The surface that this 68-residue helical minibinder covered on a lipocalin-like domain-containing protein from Flavobacterium consisted of several strands and their neighbouring loops, with aromatic and aliphatic side chains set among charged ones. The structures and binding effects described here were all predicted, and none was measured.

Target sequence: MKNFIPRIISVFFLLSSVHFYCQEKTNDCKEIYGKWKTYYMQLPFGIDSKDKSETWVFNENGTLTVDEKMSRYTLDEDCSKFTIEGDLNFFSIKITGDTLFMSKRVLPHESYIFRLKRN

Starting binder sequence: MSERVERLRRLADELREDPTPKNAKRANKAVYDYLRDNRLDLSPEAIQAIRAIAKLVREFKRRRRRRQ

Predicted structure:
Amino acid sequence: MKNFIPRIISVFFLLSSVHFYCQEKTNDCKEIYGKWKTYYMQLPFGIDSKDKSETWVFNENGTLTVDEKMSRYTLDEDCSKFTIEGDLNFFSIKITGDTLFMSKRVLPHESYIFRLKRN
Amino acid sequence: MSERVERLRRLADELREDPTPKNAKRANKAVYDYLRDNRLDLSPEAIQAIRAIAKLVREFKRRRRRRQ
């Protein structure tokens, strides 16, 4: 019985250390939620998109709307990527202030590249 | 081969035979819509048709610039 209390205290200190490390690895994905409008689009194969604009809406409930088309999407754990359901390729994302950068590679030298402003 | 890819091929042929602003705009729009709608599957046939259109539109714009 006497050794029981020291072991409980040791486990508590270890749990506290793990807690600090876990908090450093936690990401909050809420920055992507909301409405974004493209101001730059580069399509694969050099297709002309200068006069095209798209509105992307990321919802907390796991739905994504691009103009009128609704899809489901999944964010990765650190919110650096998302995948649209049924798509084999992911979007890499970065948010800086009110600007969303995202890209998706579809072939070794062909990518979608978007820059969006919060709307 | 899907019906949408067949349409891309026909638009490429039409633009090749008759390089007008109307045909160039139609072909480019069809590829834009295809790439927007088909995020998952770019078949070899689709890639070939898209590359053909992209080349033809680029050539059309270059020739139009020289005439003006």

The starting binder met the target through helix 2, helix 3 and the loop between them. Each design below was compared with its parent sequence, the best one found up to that point. Substitutions always refer to the binder.

## Design 1

The predicted affinity conferred by p.Arg39Trp + p.Ile47Arg trailed far behind that of the parent sequence. Loop residue Arg39 had lain against target Ile84, near the like-charged Lys69, and Ile47 of helix 3 against target Phe45 and Leu107. No reliable bound structure emerged. A charge on that nonpolar patch could have been costly, but so could the bulky tryptophan.

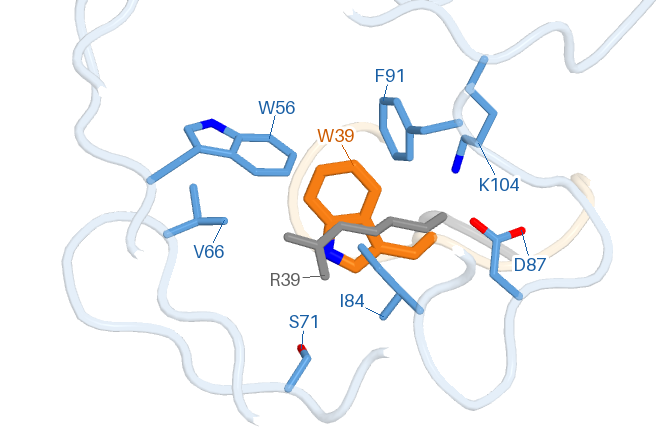
The p.Arg39Trp substitution near target Trp56, Ile84 and Phe91, with the old side chain gray, the new one orange and target residues blue. These views use one predicted model apiece and draw its polar contacts as dashes; the text goes by what most predictions agree on, which may be fewer bonds.

## Design 2

In the model, p.Asn28Gln + p.Arg36Ile left the binder about as potent as the parent sequence, which was retained. On helix 2, Gln28 gave up the hydrogen bond from Asn28 to the backbone of target Asp48. Ile36 settled against target Leu43 and Lys52, whereas arginine had only grazed the surface. The binder shifted, and these changes may have offset each other.

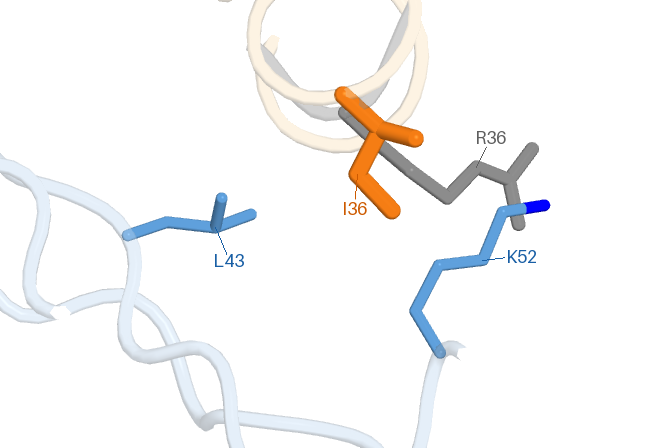
The p.Arg36Ile substitution beside target Leu43 and Lys52, with the old binder laid onto the new pose.

## Design 3

With the parent sequence as the baseline, p.Arg36Lys + p.Asp37Gln + p.Arg51Leu lowered predicted affinity. Lys36 formed a salt bridge with target Glu54, and Leu51 on helix 3 preserved the contact with target Phe45. However, Gln37 at the end of helix 2 lost a backbone hydrogen bond to target Lys69. The binder also moved, pulling Tyr32 from target Met41 and Lys52, and these losses perhaps outweighed the gain.

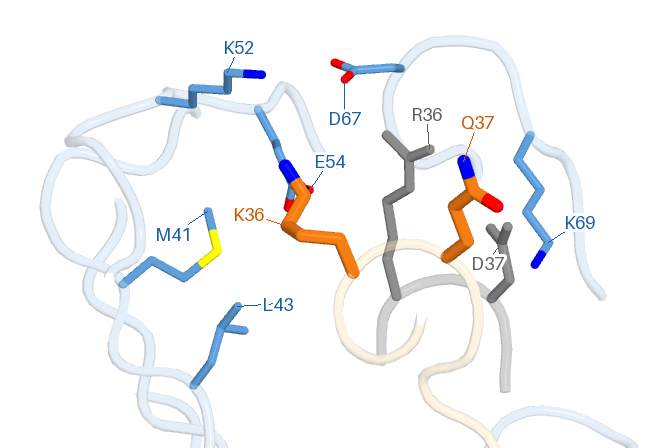
The p.Arg36Lys + p.Asp37Gln substitutions near target Met41, Glu54 and Lys69.

## Design 4

The computed effect of p.Leu35Phe + p.Lys61Val was to reduce binding sharply. Leu35 of helix 2 had nestled among target Leu43, Phe45 and Tyr112, while Lys61 of helix 3 had paired with target Asp48. The variant could not be placed with confidence. Crowding by the rigid ring and removal of the salt bridge were both plausible causes.

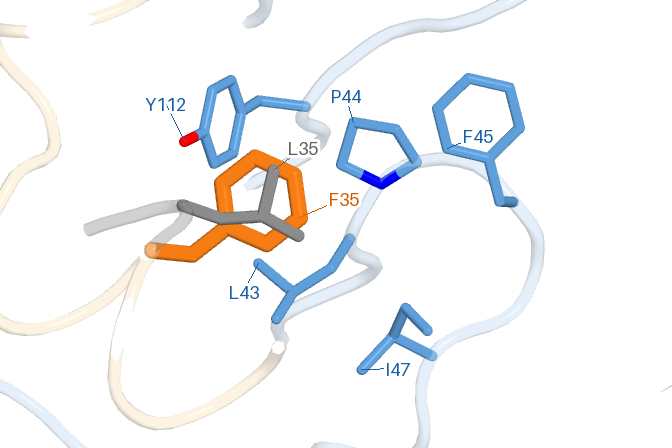
The p.Leu35Phe substitution among target Leu43, Phe45 and Tyr112.

## Design 5

Against the target, p.Tyr32Asp + p.Asp37Ala + p.Arg51Tyr was predicted to perform worse than the parent sequence. Tyr32 of helix 2 had covered target Met41, Leu43 and Lys52 and hydrogen-bonded to Glu54. In a shifted pose, Asp32 lay against target Ile47, a poor partner for a carboxylate. Ala37 made no lasting contact, and Tyr51 exchanged target Phe45 for Leu107.

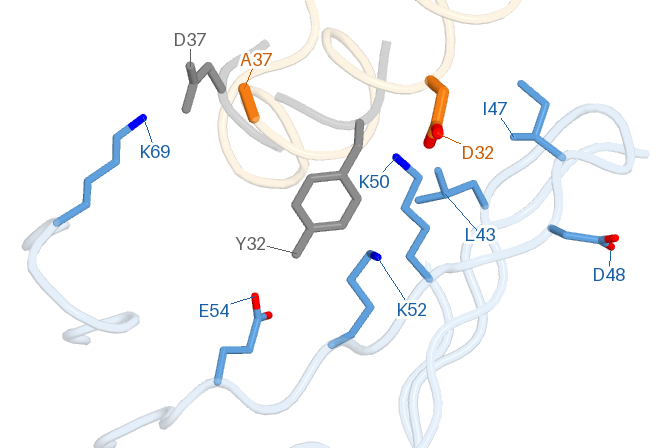
The p.Tyr32Asp + p.Asp37Ala substitutions near target Leu43, Ile47, Glu54 and Lys69.

## Design 6

The modelled affinity of p.Val31Tyr + p.Asp37Glu + p.Leu42Met fell short of the parent's. Valine on helix 2 had touched target Ile47, and Tyr31 reached target Phe45 too. Glu37 lost target Lys69, while Met42 in the loop traded target Phe45 and Val106 for Tyr112. The binder was displaced, possibly to accommodate the tyrosine.

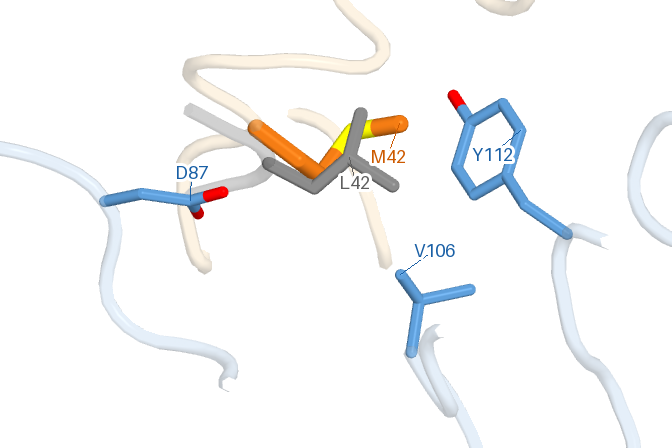
The p.Leu42Met substitution near target Val106 and Tyr112, with the old binder laid onto the new pose.

## Design 7

The combination p.Tyr32Ser + p.Arg36Gly + p.Ile47Met was predicted to make the binder less potent than the parent sequence. Ser32 and Gly36 only brushed target Leu43, and as the pose changed, Met47 left target Phe45 to lie on Val106 and Leu107. The small residues probably covered too little nonpolar surface, and glycine also tends to destabilize helices.

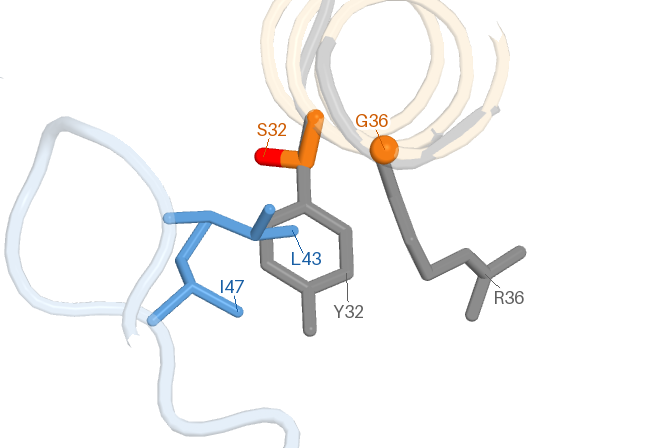
The p.Tyr32Ser + p.Arg36Gly substitutions near target Leu43 and Ile47, with the old binder laid onto the new pose.

## Design 8

Relative to the parent sequence, p.Asn28Lys + p.Leu40Gly + p.Ala54Gly decreased computed affinity. Lys28 rested on target Ile47 instead of hydrogen-bonding to Asp48. In the loop, Gly40 gave up leucine's contact with target Gly86, while position 54 of helix 3 remained marginal. Binder Leu35 and Leu42 both came away from target Phe45, suggesting a looser hydrophobic contact.

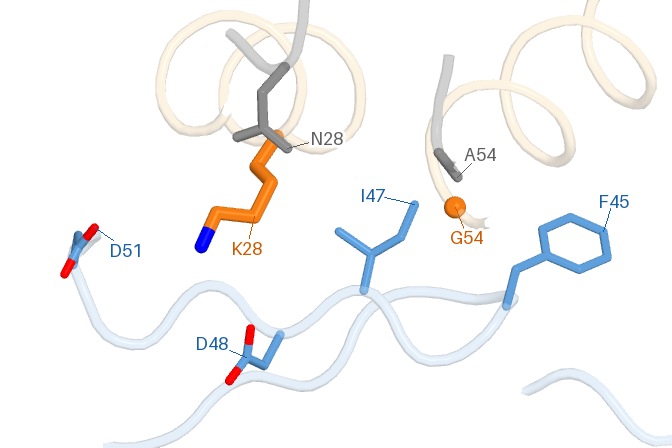
The p.Asn28Lys + p.Ala54Gly substitutions near target Phe45, Ile47 and Asp48.

## Design 9

What p.Leu40Lys + p.Asp41Asn did to predicted binding was improve it, and this design became the parent sequence. Lys40 merely skirted target Glu85 and Asp87, but Asn41 lay against target Leu88, where aspartate had found no stable partner. Binder Arg39 left the repulsive target Lys69 and paired with Glu54. A less negative loop may have suited this acidic stretch.

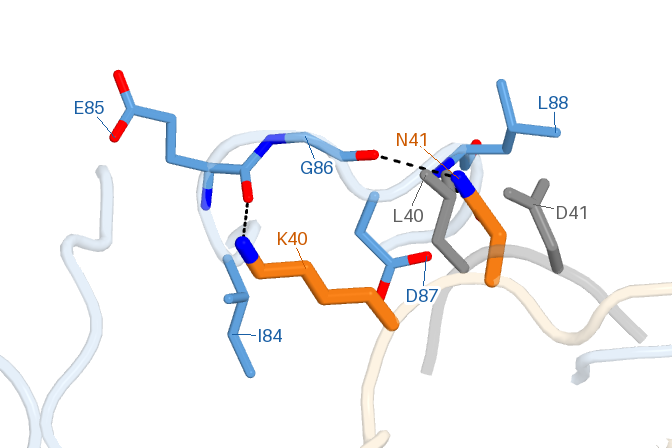
The p.Leu40Lys + p.Asp41Asn substitutions beside target Glu85, Asp87 and Leu88.

## Design 10

In the prediction, p.Val31Ala + p.Lys40Gly outperformed the parent sequence and replaced it. Ala31 still touched target Ile47, and Gly40, like lysine, made only glancing contacts. Binder Leu35 regained target Phe45, lost in design 9, and Tyr32 reached target Ser49. Smaller side chains may have permitted closer seating, although Gly40 had not sufficed in design 8.

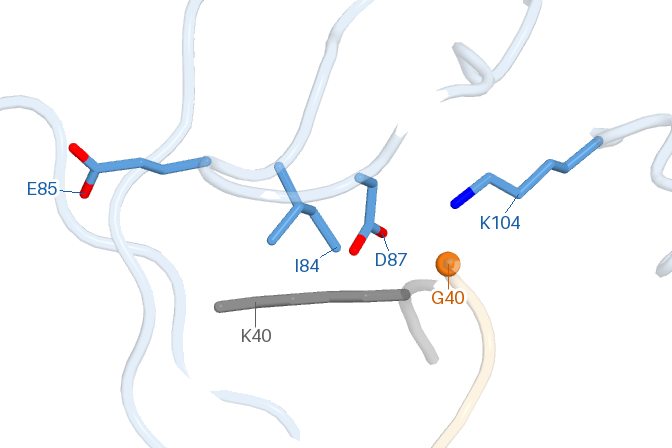
The p.Lys40Gly substitution near target Glu85, Asp87 and Lys104.

## Design 11

The affinity expected from p.Ala31Leu + p.Ile47Leu lay far below that of the parent sequence. Leu31 touched target Ile47 as alanine had, but binder Asn28 lost its bond to target Asp48. Binder Leu47 kept target Leu107 and lost Phe45. Both substitutions preserved hydrophobicity, so size or branching probably mattered.

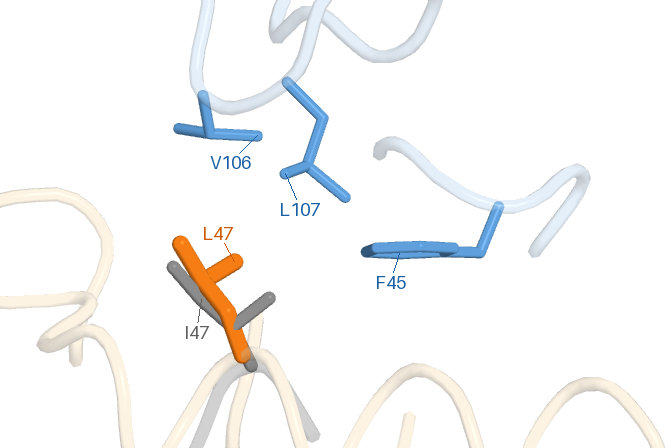
The p.Ile47Leu substitution near target Phe45 and Leu107, with the old binder laid onto the new pose.

## Design 12

As modelled, p.Ala31Asn + p.Asp37Glu rendered the binder far less potent than the parent sequence. Asn31 set a larger, polar group against target Ile47, and binder Asn28 again parted from target Asp48. Glu37 gave up only a faint contact with target Lys69, which made position 31 the likelier, though unproven, cause.

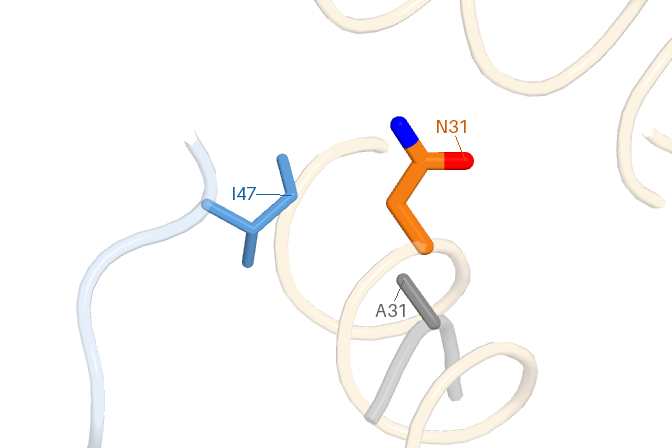
The p.Ala31Asn substitution beside target Ile47.

## Design 13

Taking the parent sequence as the baseline, p.Tyr32Val + p.Arg36Leu + p.Ile50Leu raised predicted affinity, and all three were carried forward. Val32 retained target Leu43, Ser49 and Lys52 but relinquished Met41 and Glu54. Leu36, replacing a scarcely engaged arginine, covered target Met41, Lys52 and Phe114. On helix 3, Leu50 kept target Phe45 and Ile47, and Ala54 now rested on both. Binder Asp33 gained a salt bridge with target Lys52. Positions 32 and 36 apparently shared the hydrophobic surface more effectively.

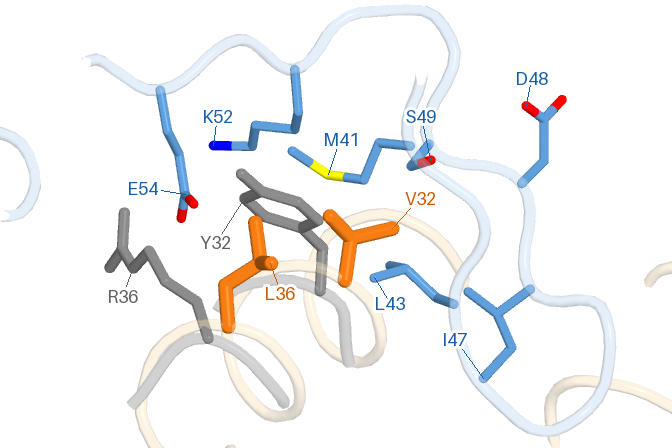
The p.Tyr32Val + p.Arg36Leu substitutions near target Met41, Leu43, Ser49 and Lys52.

## Design 14

The predicted effect of p.Asn41Thr + p.Ala54Val + p.Lys61Ser was weaker binding than the new parent's. Thr41 hardly reached target Leu88, and a backbone hydrogen bond between that residue and binder Gly40 disappeared. Ser61 abandoned the salt bridge with target Asp48, while Val54 touched the same residues as alanine. The lost polar interactions offered the simplest explanation.

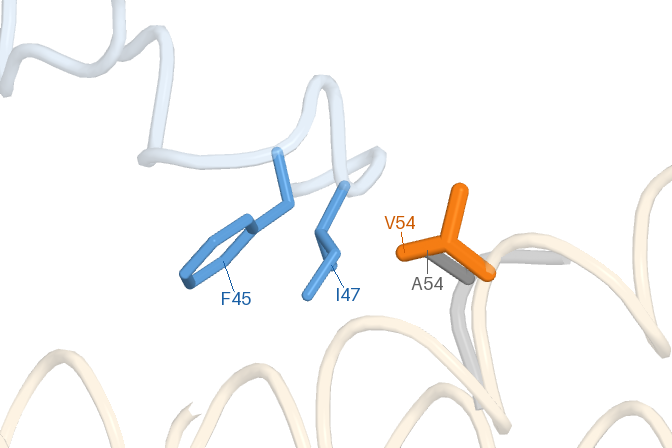
The p.Ala54Val substitution beside target Phe45 and Ile47.

## Design 15

The p.Ala31Tyr + p.Ala54Gly variant was computed to perform far worse than the parent sequence. Beyond alanine's contact with target Ile47, Tyr31 reached Leu43 and Phe45 and hydrogen-bonded to the backbone of Pro44 and Phe45. Yet Gly54 retained little contact, binder Leu35 and Leu50 lost target Ile47, and the Asn28 bond broke. The ring may have gained its contacts at its neighbours' expense.

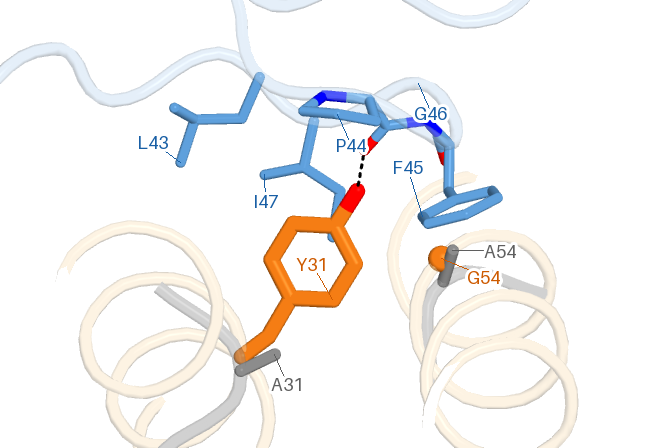
The p.Ala31Tyr + p.Ala54Gly substitutions near target Leu43, Pro44, Phe45 and Ile47.

## Design 16

The predicted affinity of p.Arg39Met + p.Leu42Ala + p.Leu50Asn trailed that of the parent sequence. Met39 lay among target Trp56, Phe91, Tyr112 and Phe114 but forfeited the salt bridge with Glu54. Ala42 lost leucine's slight contacts, and polar Asn50 kept target Phe45 but not Ile47. The added aromatic contacts seemingly failed to compensate.

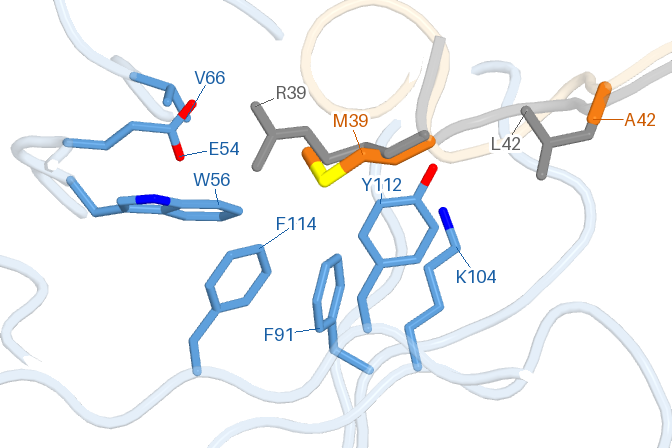
The p.Arg39Met + p.Leu42Ala substitutions near target Glu54, Trp56, Phe91 and Tyr112.

## What the predictions favored

Design 13 was the best overall, with a confidently modelled interface and far better predicted binding than the start. It carried p.Val31Ala + p.Tyr32Val + p.Arg36Leu + p.Leu40Gly + p.Asp41Asn + p.Ile50Leu.

Final binder sequence: MSERVERLRRLADELREDPTPKNAKRANKAAVDYLLDNRGNLSPEAIQALRAIAKLVREFKRRRRRRQ

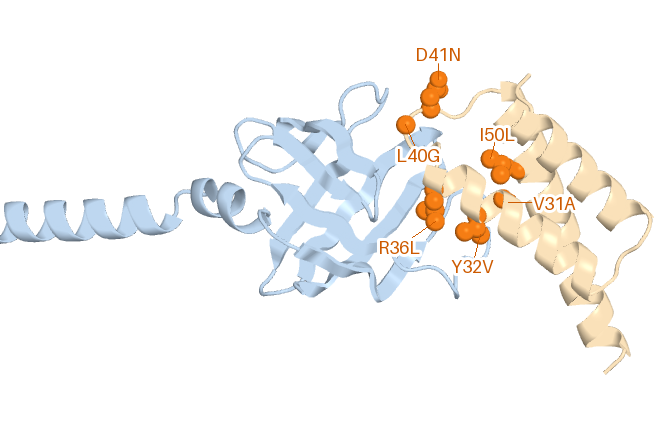
The final complex, with the target pale blue, the binder pale orange and side chains that differ from the start as orange spheres.

Because substitutions always came in groups, each positional preference remained an inference. The predictions favored closely fitted aliphatic side chains over the target's nonpolar surface. On helix 2, these were Ala31 against target Ile47, Val32 and Leu35 on target Leu43, and Leu36 on target Met41 and Phe114. On helix 3, binder Ile47, Leu50 and Ala54 gathered around target Phe45.

Polar interactions framed this core. Binder Asn28 and Lys61 engaged target Asp48, Asp33 paired with target Lys52, Arg39 with target Glu54, and Arg51 with target Glu110. In the loop, a flexible Gly40 and a neutral Asn41 met target Leu88.

The models argued against enlarging binder Ala31, putting polar residues at 32 or 50, and placing glycine in the helices at 36 or 54. Every design that replaced binder Leu35, Asp37, Arg39, Leu42, Ile47, Arg51 or Lys61 also fared worse. New contacts tended not to help predicted binding when they came at the cost of established ones.